# Mutational analysis of a minibinder against a Paenibacillus DUF7674 protein

The target is a DUF7674 domain-containing protein from Paenibacillus.

Target sequence: MTHLQEEWEHLMLARLEDRFPVFDHVYELDDDLVYVRYGGFGSFVQAVIHLATHGSEIEDSLHIQIIKSAYTDRRRLEQELRRIFQFVEELFQDSDERTRDILNCCIFEALMGSKTAEKVLFQYVSAEIAAYYKSIHW

Starting binder sequence: MLEEIRRKLEEIEAAFREGDRERMKRLVRRIVEIIEENGLVKFPMAFKKLKDEVENEDDLRKIEEAILFAQFKLDGYIELVRSGDEVVNN

Structure prediction before any mutation:
């Protein structure tokens, strides 16, 4: 059981590794812990959405200030959002309940409670994922 | 309210290092009560997971991960509230 759990953890960490270079550079987490690493990714998703929807008119955290330089125009932000939600699609298609828990707790929860973030989510994901998100009991 | 939750989470970490599972249970139950009393029924699932792990899990590594995850999510939530970006549903 512990060996199978460790295998799942390794696969999940590998799945995210090198997928998002800006995330890798900016979010230097102690990250052999799957929930902490994916929690950090959720924060990254939230920050990209923030930049795509609010621009520079809101006080930015240090992490947002850093990623601004990587996303110098709206096309790059939109491209990153497409990559992000393609990754979300991949996680959603995985039937492992532990992977689904990561998706819910680390990514979808980061967006919960923000109408702006949820609007972006619904713009980029399939109707199936949108329906699933709306069905989550928080 | 959020600073009180942060302090109690620090106490949970201390109790974890001391092996005081009963104190951890009392503290996490108190955090959940604070969340409920303040109408934050959709407050991060990290605290629901922490409560479940503290009450039911025997693997100390999983309990430690739950504590760290809760700390991380709380810090992110505090930043979100400070920015004025989100309205938490009651």
């Amino acid at each position: 059981m512990t060996h199978l759990q460790e295998e799942w953890e390794h696969l999940m960490l590998a799945r995210l590794e090198d997928r998002f270079p800006v995330f890798d550079h900016v979010y230097e987490l102690d990250d052999d812990l799957v929930y902490v690493r994916y929690g950090g990714f959720g924060s990254f998703v939230q920050a990209v959405i923030h930049l795509a929807t609010h621009g520079s008119e809101i006080e930015d955290s240090l992490h947002i200030q850093i990623i601004k330089s990587a996303y110098t125009d709206r096309r790059r932000l939109e491209q990153e959002l497409r990559r992000i939600f393609q990754f979300v699609e991949e996680l959603f298609q995985d039937s492992d309940e532990r992977t689904r828990d990561i998706l819910n707790c680390c990514i979808f929860e980061a967006l919960m409670g923000s109408k702006t973030a949820e609007k972006v989510l619904f713009q980029y994901v399939s109707a199936e994922i949108a329906a699933y998100y709306k069905s989550i009991h928080w | 309210m959020l600073e009180e939750i942060r302090r109690k989470l620090e106490e949970i970490e201390a109790a974890f290092r001391e092996g005081d599972r009963e104190r951890m249970k009392r503290l996490v139950r108190r955090i959940v009560e604070i969340i409920e009393e303040n109408g934050l029924v959709k407050f991060p699932m990290a605290f629901k997971k922490l409560k479940d792990e503290v009450e039911n899990e025997d693997d100390l590594r999983k309990i430690e991960e739950a504590i760290l995850f809760a700390q991380f999510k709380l810090d992110g939530y505090i930043e979100l509230v400070r920015s004025g970006d989100e309205v938490v549903n009651n």

All structures and effects on binding described here are computed, and none has been tested by experiment.

## 1. R61E and F69Y

Predicted affinity decreases sharply with R61E and F69Y, and the baseline remains the starting binder. The mutant has no reliable docked position. In binder helix 4, R61 forms a salt bridge with target E9, while F69 packs against target Y35, C105 and C106. Glutamate would repel E9, and tyrosine adds a hydroxyl to a largely nonpolar site, so either mutation could be responsible.

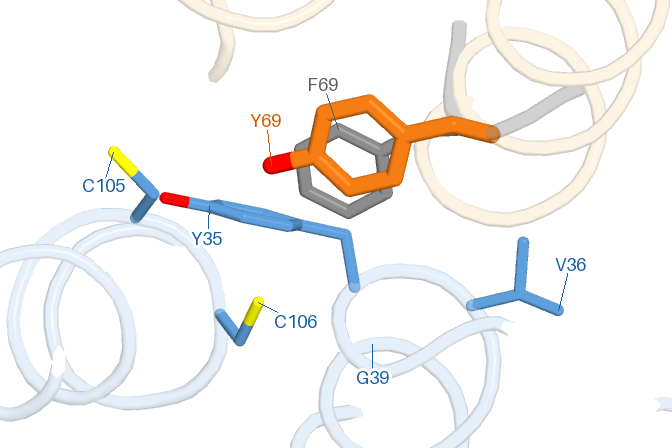
F69Y beside target Y35, C105 and C106, with the old side chain in gray, the new one in orange and target residues in blue. Dashes in these pictures mark polar contacts in a single prediction; the text goes by what most predictions agree on, which may be fewer bonds.

## 2. A46R

A46R is predicted to impair binding and is not kept. A46, in binder helix 3, only grazes target E109. Arginine could in principle pair with that glutamate, but the placement of the mutant is uncertain, possibly because the position has little room for a long side chain.

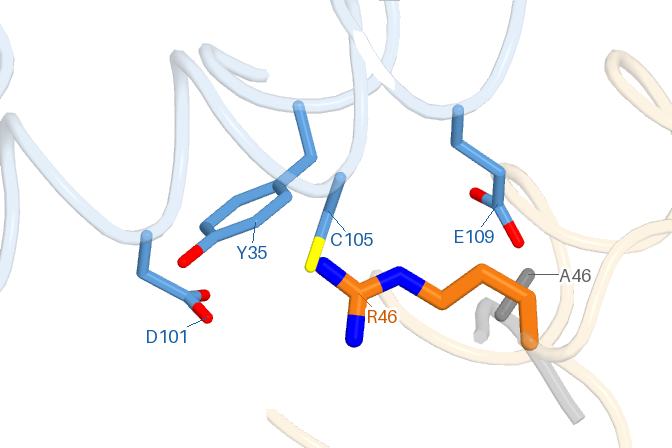
A46R with target Y35, D101, C105 and E109.

## 3. K48R

With K48R, predicted affinity is essentially unchanged, and the baseline stands. The helix 3 lysine donates a hydrogen bond to the backbone of target W138, whereas arginine keeps the charge but makes only marginal contact. That bond therefore appears to contribute little.

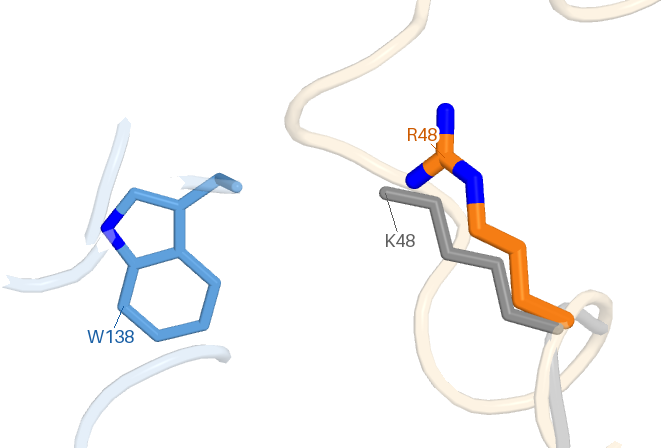
K48R beside target W138.

## 4. K42N, Q71R and D85M

K42N, Q71R and D85M leave the modelled interface about as favorable as before and are not adopted. The binder shifts on the target, but the contacts at these positions stay faint. Loop residue 42, which brushes target M112 as lysine, brushes E109, M112 and G113 as asparagine. Loop residue 85 trades a glancing contact with target H50 for one with S114, and residue 71 in helix 4 has no consistent partner in either form.

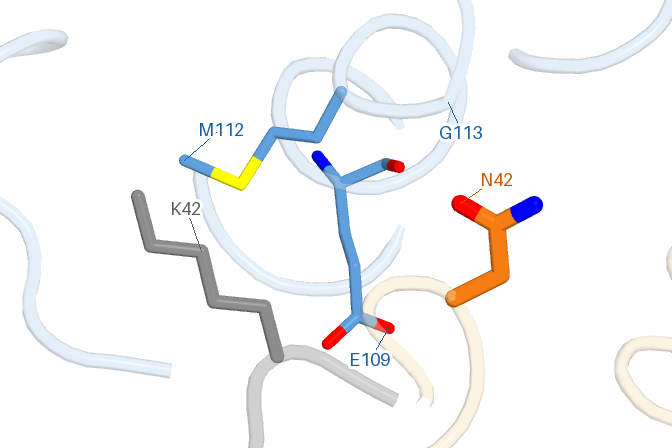
K42N near target E109, M112 and G113, with the old binder superposed on the new pose.

## 5. P44E, A46L and E86K

The modelled interface deteriorates severely with P44E, A46L and E86K, so the baseline is retained. No dependable binding mode emerges. Binder P44 and A46 both lightly touch target E109, where a new glutamate may be repelled and a leucine may be crowded. E86K also reverses the charge of a loop residue that packs against and hydrogen-bonds to target S114. These effects cannot be separated.

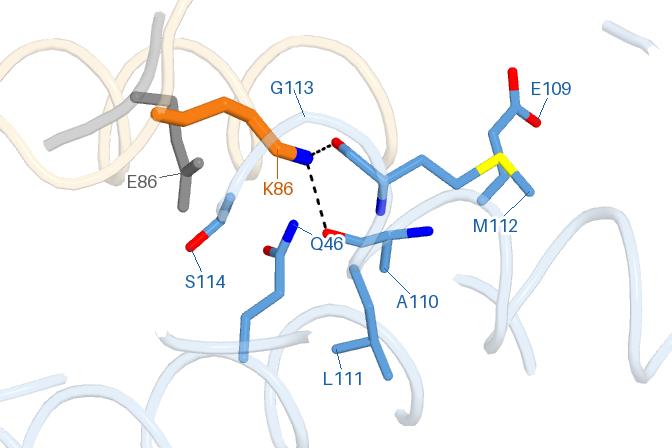
E86K with target Q46 and the segment from E109 to S114.

## 6. E65L and F72D

Together, E65L and F72D cause a large decrease in predicted affinity and are discarded. The model cannot place this mutant reliably. In binder helix 4, E65 lies against target L33 and Y35 and hydrogen-bonds to the Y35 backbone. Leucine removes a like charge near target E9 but cannot make that bond. Binder F72 covers target G39 and G40, whose lack of side chains leaves a flat helical surface that probably suits a ring far better than a charged aspartate.

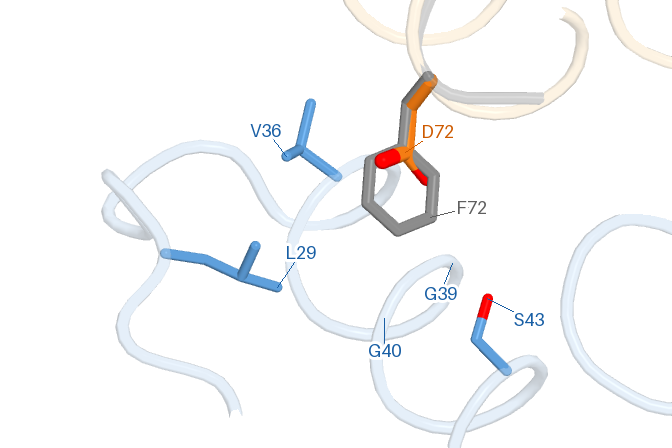
F72D near target L29, V36, G39, G40 and S43, with the mutant superposed on the baseline pose.

## 7. K49F, R61K and E65K

K49F, R61K and E65K are predicted to impair binding severely, and none is carried forward. The bound orientation becomes uncertain. K49, in binder helix 3, packs against and hydrogen-bonds to target Y35 and forms a salt bridge with D101. Phenylalanine could replace only the packing. Lysines at 61 and 65 would complement target E9 in charge, but the first has less reach than arginine and the second cannot accept a hydrogen bond from the Y35 backbone. Any of these changes may contribute.

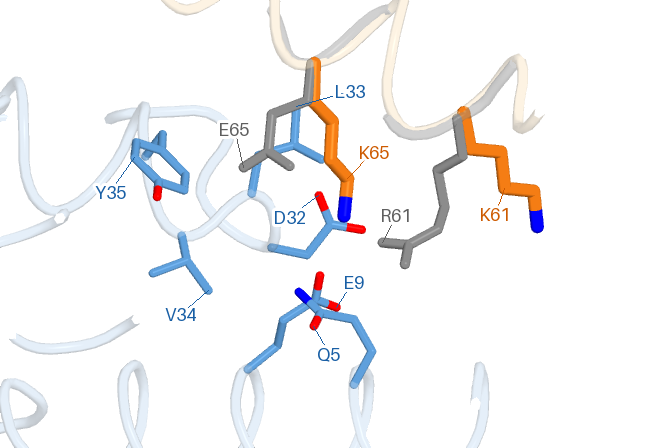
E65K and R61K near target Q5, E9, L33 and Y35, with the mutant superposed on the baseline pose.

## 8. K42Y and F69W

For K42Y with F69W, predicted affinity decreases steeply, and the baseline is unchanged. The mutant lacks a well-defined pose. Binder K42 has only a slight contact with target M112 to lose, whereas F69 sits against target Y35, C105 and C106. As in mutant 1, a larger ring at 69 may fit poorly, although neither mutant isolates this effect.

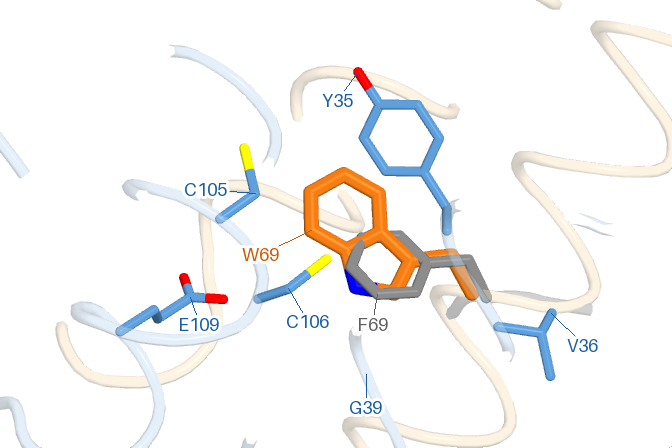
F69W near target Y35, C105 and C106, with the mutant superposed on the baseline pose.

## 9. K49V and V87L

With K49V and V87L, the modelled interface deteriorates greatly, and both mutations are dropped. No reliable complex is obtained. Valine at 49 can supply neither the salt bridge to target D101 nor the hydrogen bond to Y35. Binder loop residue V87 only skims target G113, which makes K49V the likelier cause, though this is unproven.

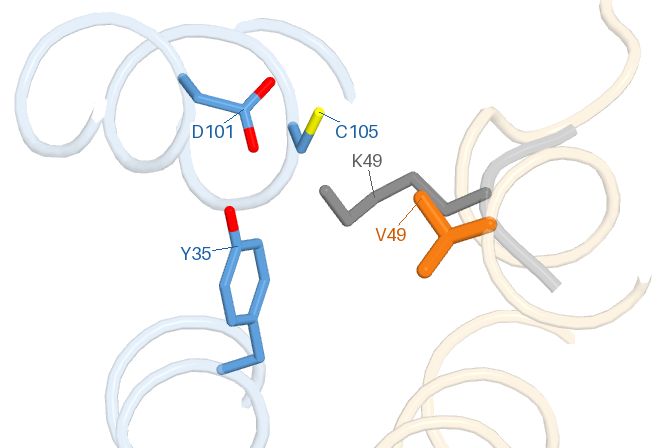
K49V with target Y35, D101 and C105.

## 10. K49N

K49N alone produces a large decrease in predicted affinity and is not retained. Docking is again uncertain. Asparagine is polar, but it is too short to lie along target Y35 as lysine does and has no charge to pair with D101. This single mutation suggests that position 49 needs length, positive charge or both, consistent with mutants 7 and 9.

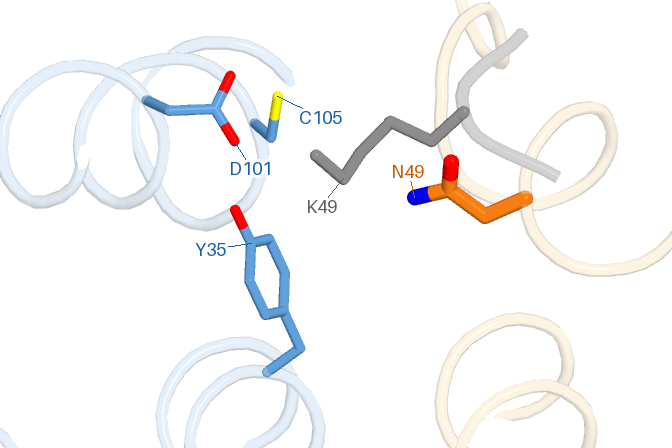
K49N with target Y35, D101 and C105.

## 11. F43M and P44A

F43M and P44A have no appreciable effect on predicted affinity, so the baseline stays. These binder residues span the entry from a loop into helix 3, and both touch target E109 only lightly before and after mutation. Neither the ring at 43 nor the rigidity of proline at 44 seems essential.

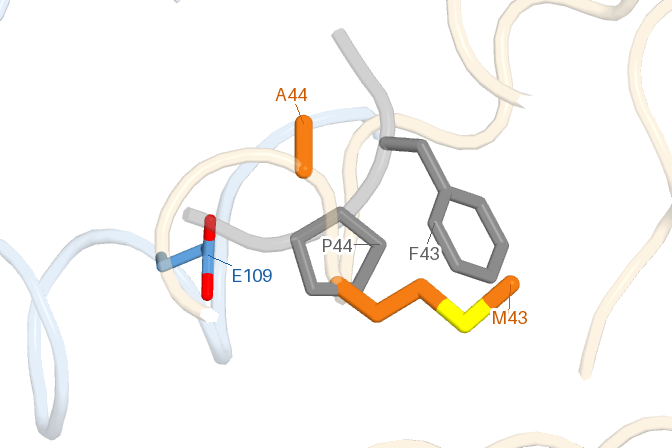
P44A and F43M beside target E109.

## 12. K42N, P44H and D85F

Predicted affinity increases sharply with K42N, P44H and D85F, and this mutant becomes the baseline. All three positions previously made only faint contacts. Binder N42 now hydrogen-bonds to the backbone of target E109, A110 and M112, a role suited to a short amide. H44 packs against target W138 and bonds to E109 through its own backbone, while F85 lays its ring against target H50.

Nearby, binder V41 gains contact with target W138, M45 moves from W138 to M112 and I136, and K48 loses its bond to W138. No single mutation can be credited. K42N also appears in mutant 4 without these hydrogen bonds, so its contribution probably depends on the accompanying changes.

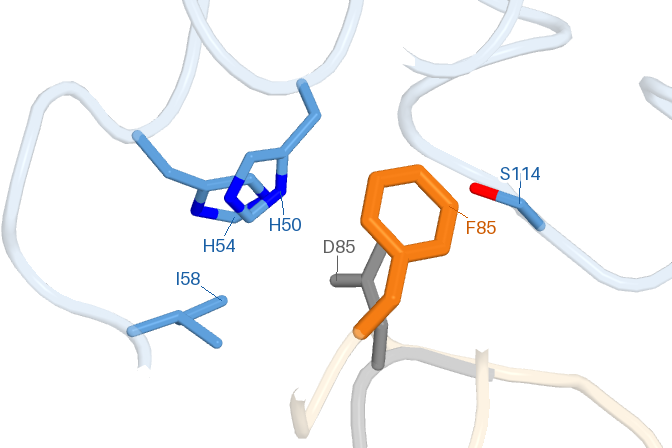
D85F with target H50, H54, I58 and S114.

## 13. F69W, F72R and E86Y

Against the new baseline, F69W, F72R and E86Y are predicted to impair binding greatly and are set aside. The mutant has no trustworthy pose. Tryptophan may again crowd the site formed by target Y35, C105 and C106, and arginine brings a charge to the nonpolar patch of target V36, G39 and G40 covered by binder F72. E86Y replaces a glutamate that in this baseline hydrogen-bonds to target T116. The individual costs are unresolved.

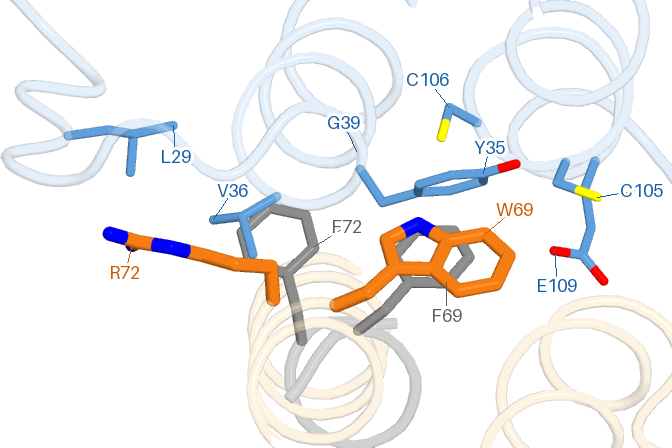
F69W and F72R with target L29, Y35, V36, G39, C105 and C106.

## 14. F43I and L68Y

The modelled interface improves with F43I and L68Y, and both enter the baseline. Binder residue 43 still only grazes target E109, and residue 68 in helix 4 still packs against target L33, perhaps more broadly as a ring. In the binder's tail, V87 now rests on target G113 and N90 hydrogen-bonds to the W138 backbone. The contacts at the mutated positions do not by themselves explain the gain.

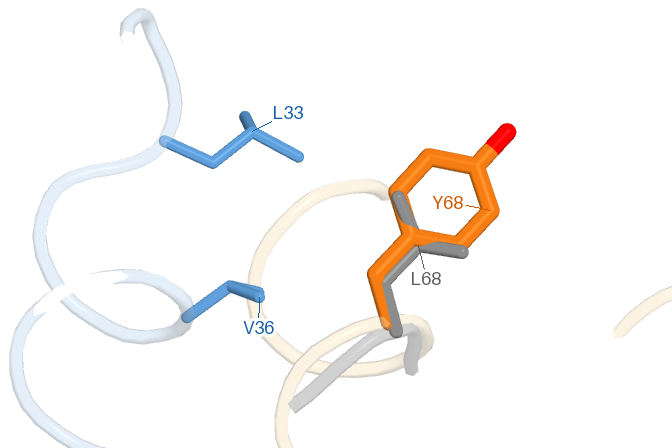
L68Y beside target L33 and V36.

## 15. K62L

K62L is predicted to improve binding and is carried forward. The lysine in binder helix 4 has no stable target contact, whereas leucine packs against target Q5. A compact nonpolar side chain probably settles against the glutamine's methylene groups more readily than a flexible, charged one, extending the interface beside binder R61.

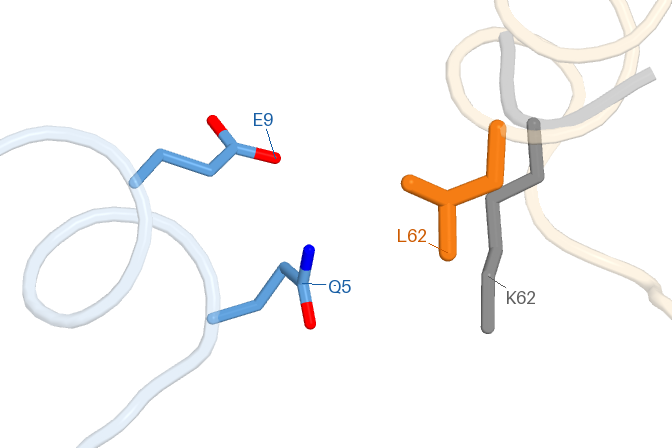
K62L with target Q5 and E9.

## 16. E65Y and E79K

E65Y and E79K bring a large decrease in predicted affinity, and the baseline is kept. Binder Y65 still packs against target L33, but the glutamate's packing on Y35 and its hydrogen bonds to the V34 and Y35 backbone disappear. Binder R61, L62 and F72 also lose their contacts with target E9, Q5 and L29, respectively, suggesting that helix 4 sits less well. E79K, in the same helix, removes only a marginal contact with target S61, so E65Y is the more plausible cause.

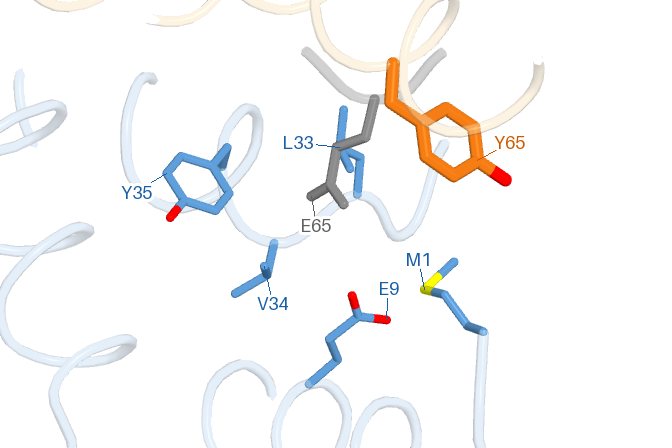
E65Y with target M1, E9, L33, V34 and Y35.

## Final design and target preferences

The best design is mutant 15, which carries K42N, F43I, P44H, K62L, L68Y and D85F. Its interface is modelled with confidence, and its predicted affinity is far higher than that of the starting binder.

Final binder sequence: MLEEIRRKLEEIEAAFREGDRERMKRLVRRIVEIIEENGLVNIHMAFKKLKDEVENEDDLRLIEEAIYFAQFKLDGYIELVRSGFEVVNN

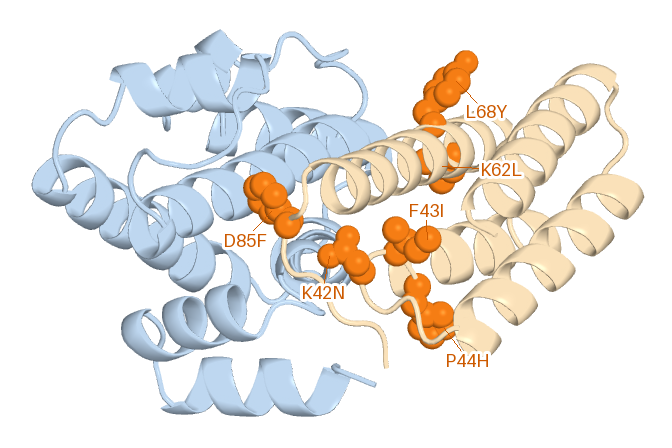
The final complex, with the target in pale blue, the binder in pale orange and side chains that differ from the start as orange spheres.

The predictions favor a nonpolar center, with binder F69 against target Y35, C105 and C106, F72 over L29, V36, G39 and G40, and Y68 on L33. Binder M45 adds packing on target N104, C105, E109, M112 and I136. Around this center, long basic residues meet the target's acids: binder K49 pairs with D101, R61 with E9 and K73 with E109. Support is most direct for K49, while M45 and K73 are never varied.

Exposed target backbone appears to want hydrogen-bonding partners, namely binder E65 at V34 and Y35, despite the nearby E9, and binder N42 at E109, A110 and M112. At the edges, the predictions favor leucine at 62 against target Q5 and, as part of a combined change, rings at 44 and 85 against target W138 and H50.

The models argue against replacing K49 with a neutral residue or placing arginine at 46. On the evidence of combined mutations only, they also disfavor enlarging F69, putting a charge at 72, and replacing R61 or E65.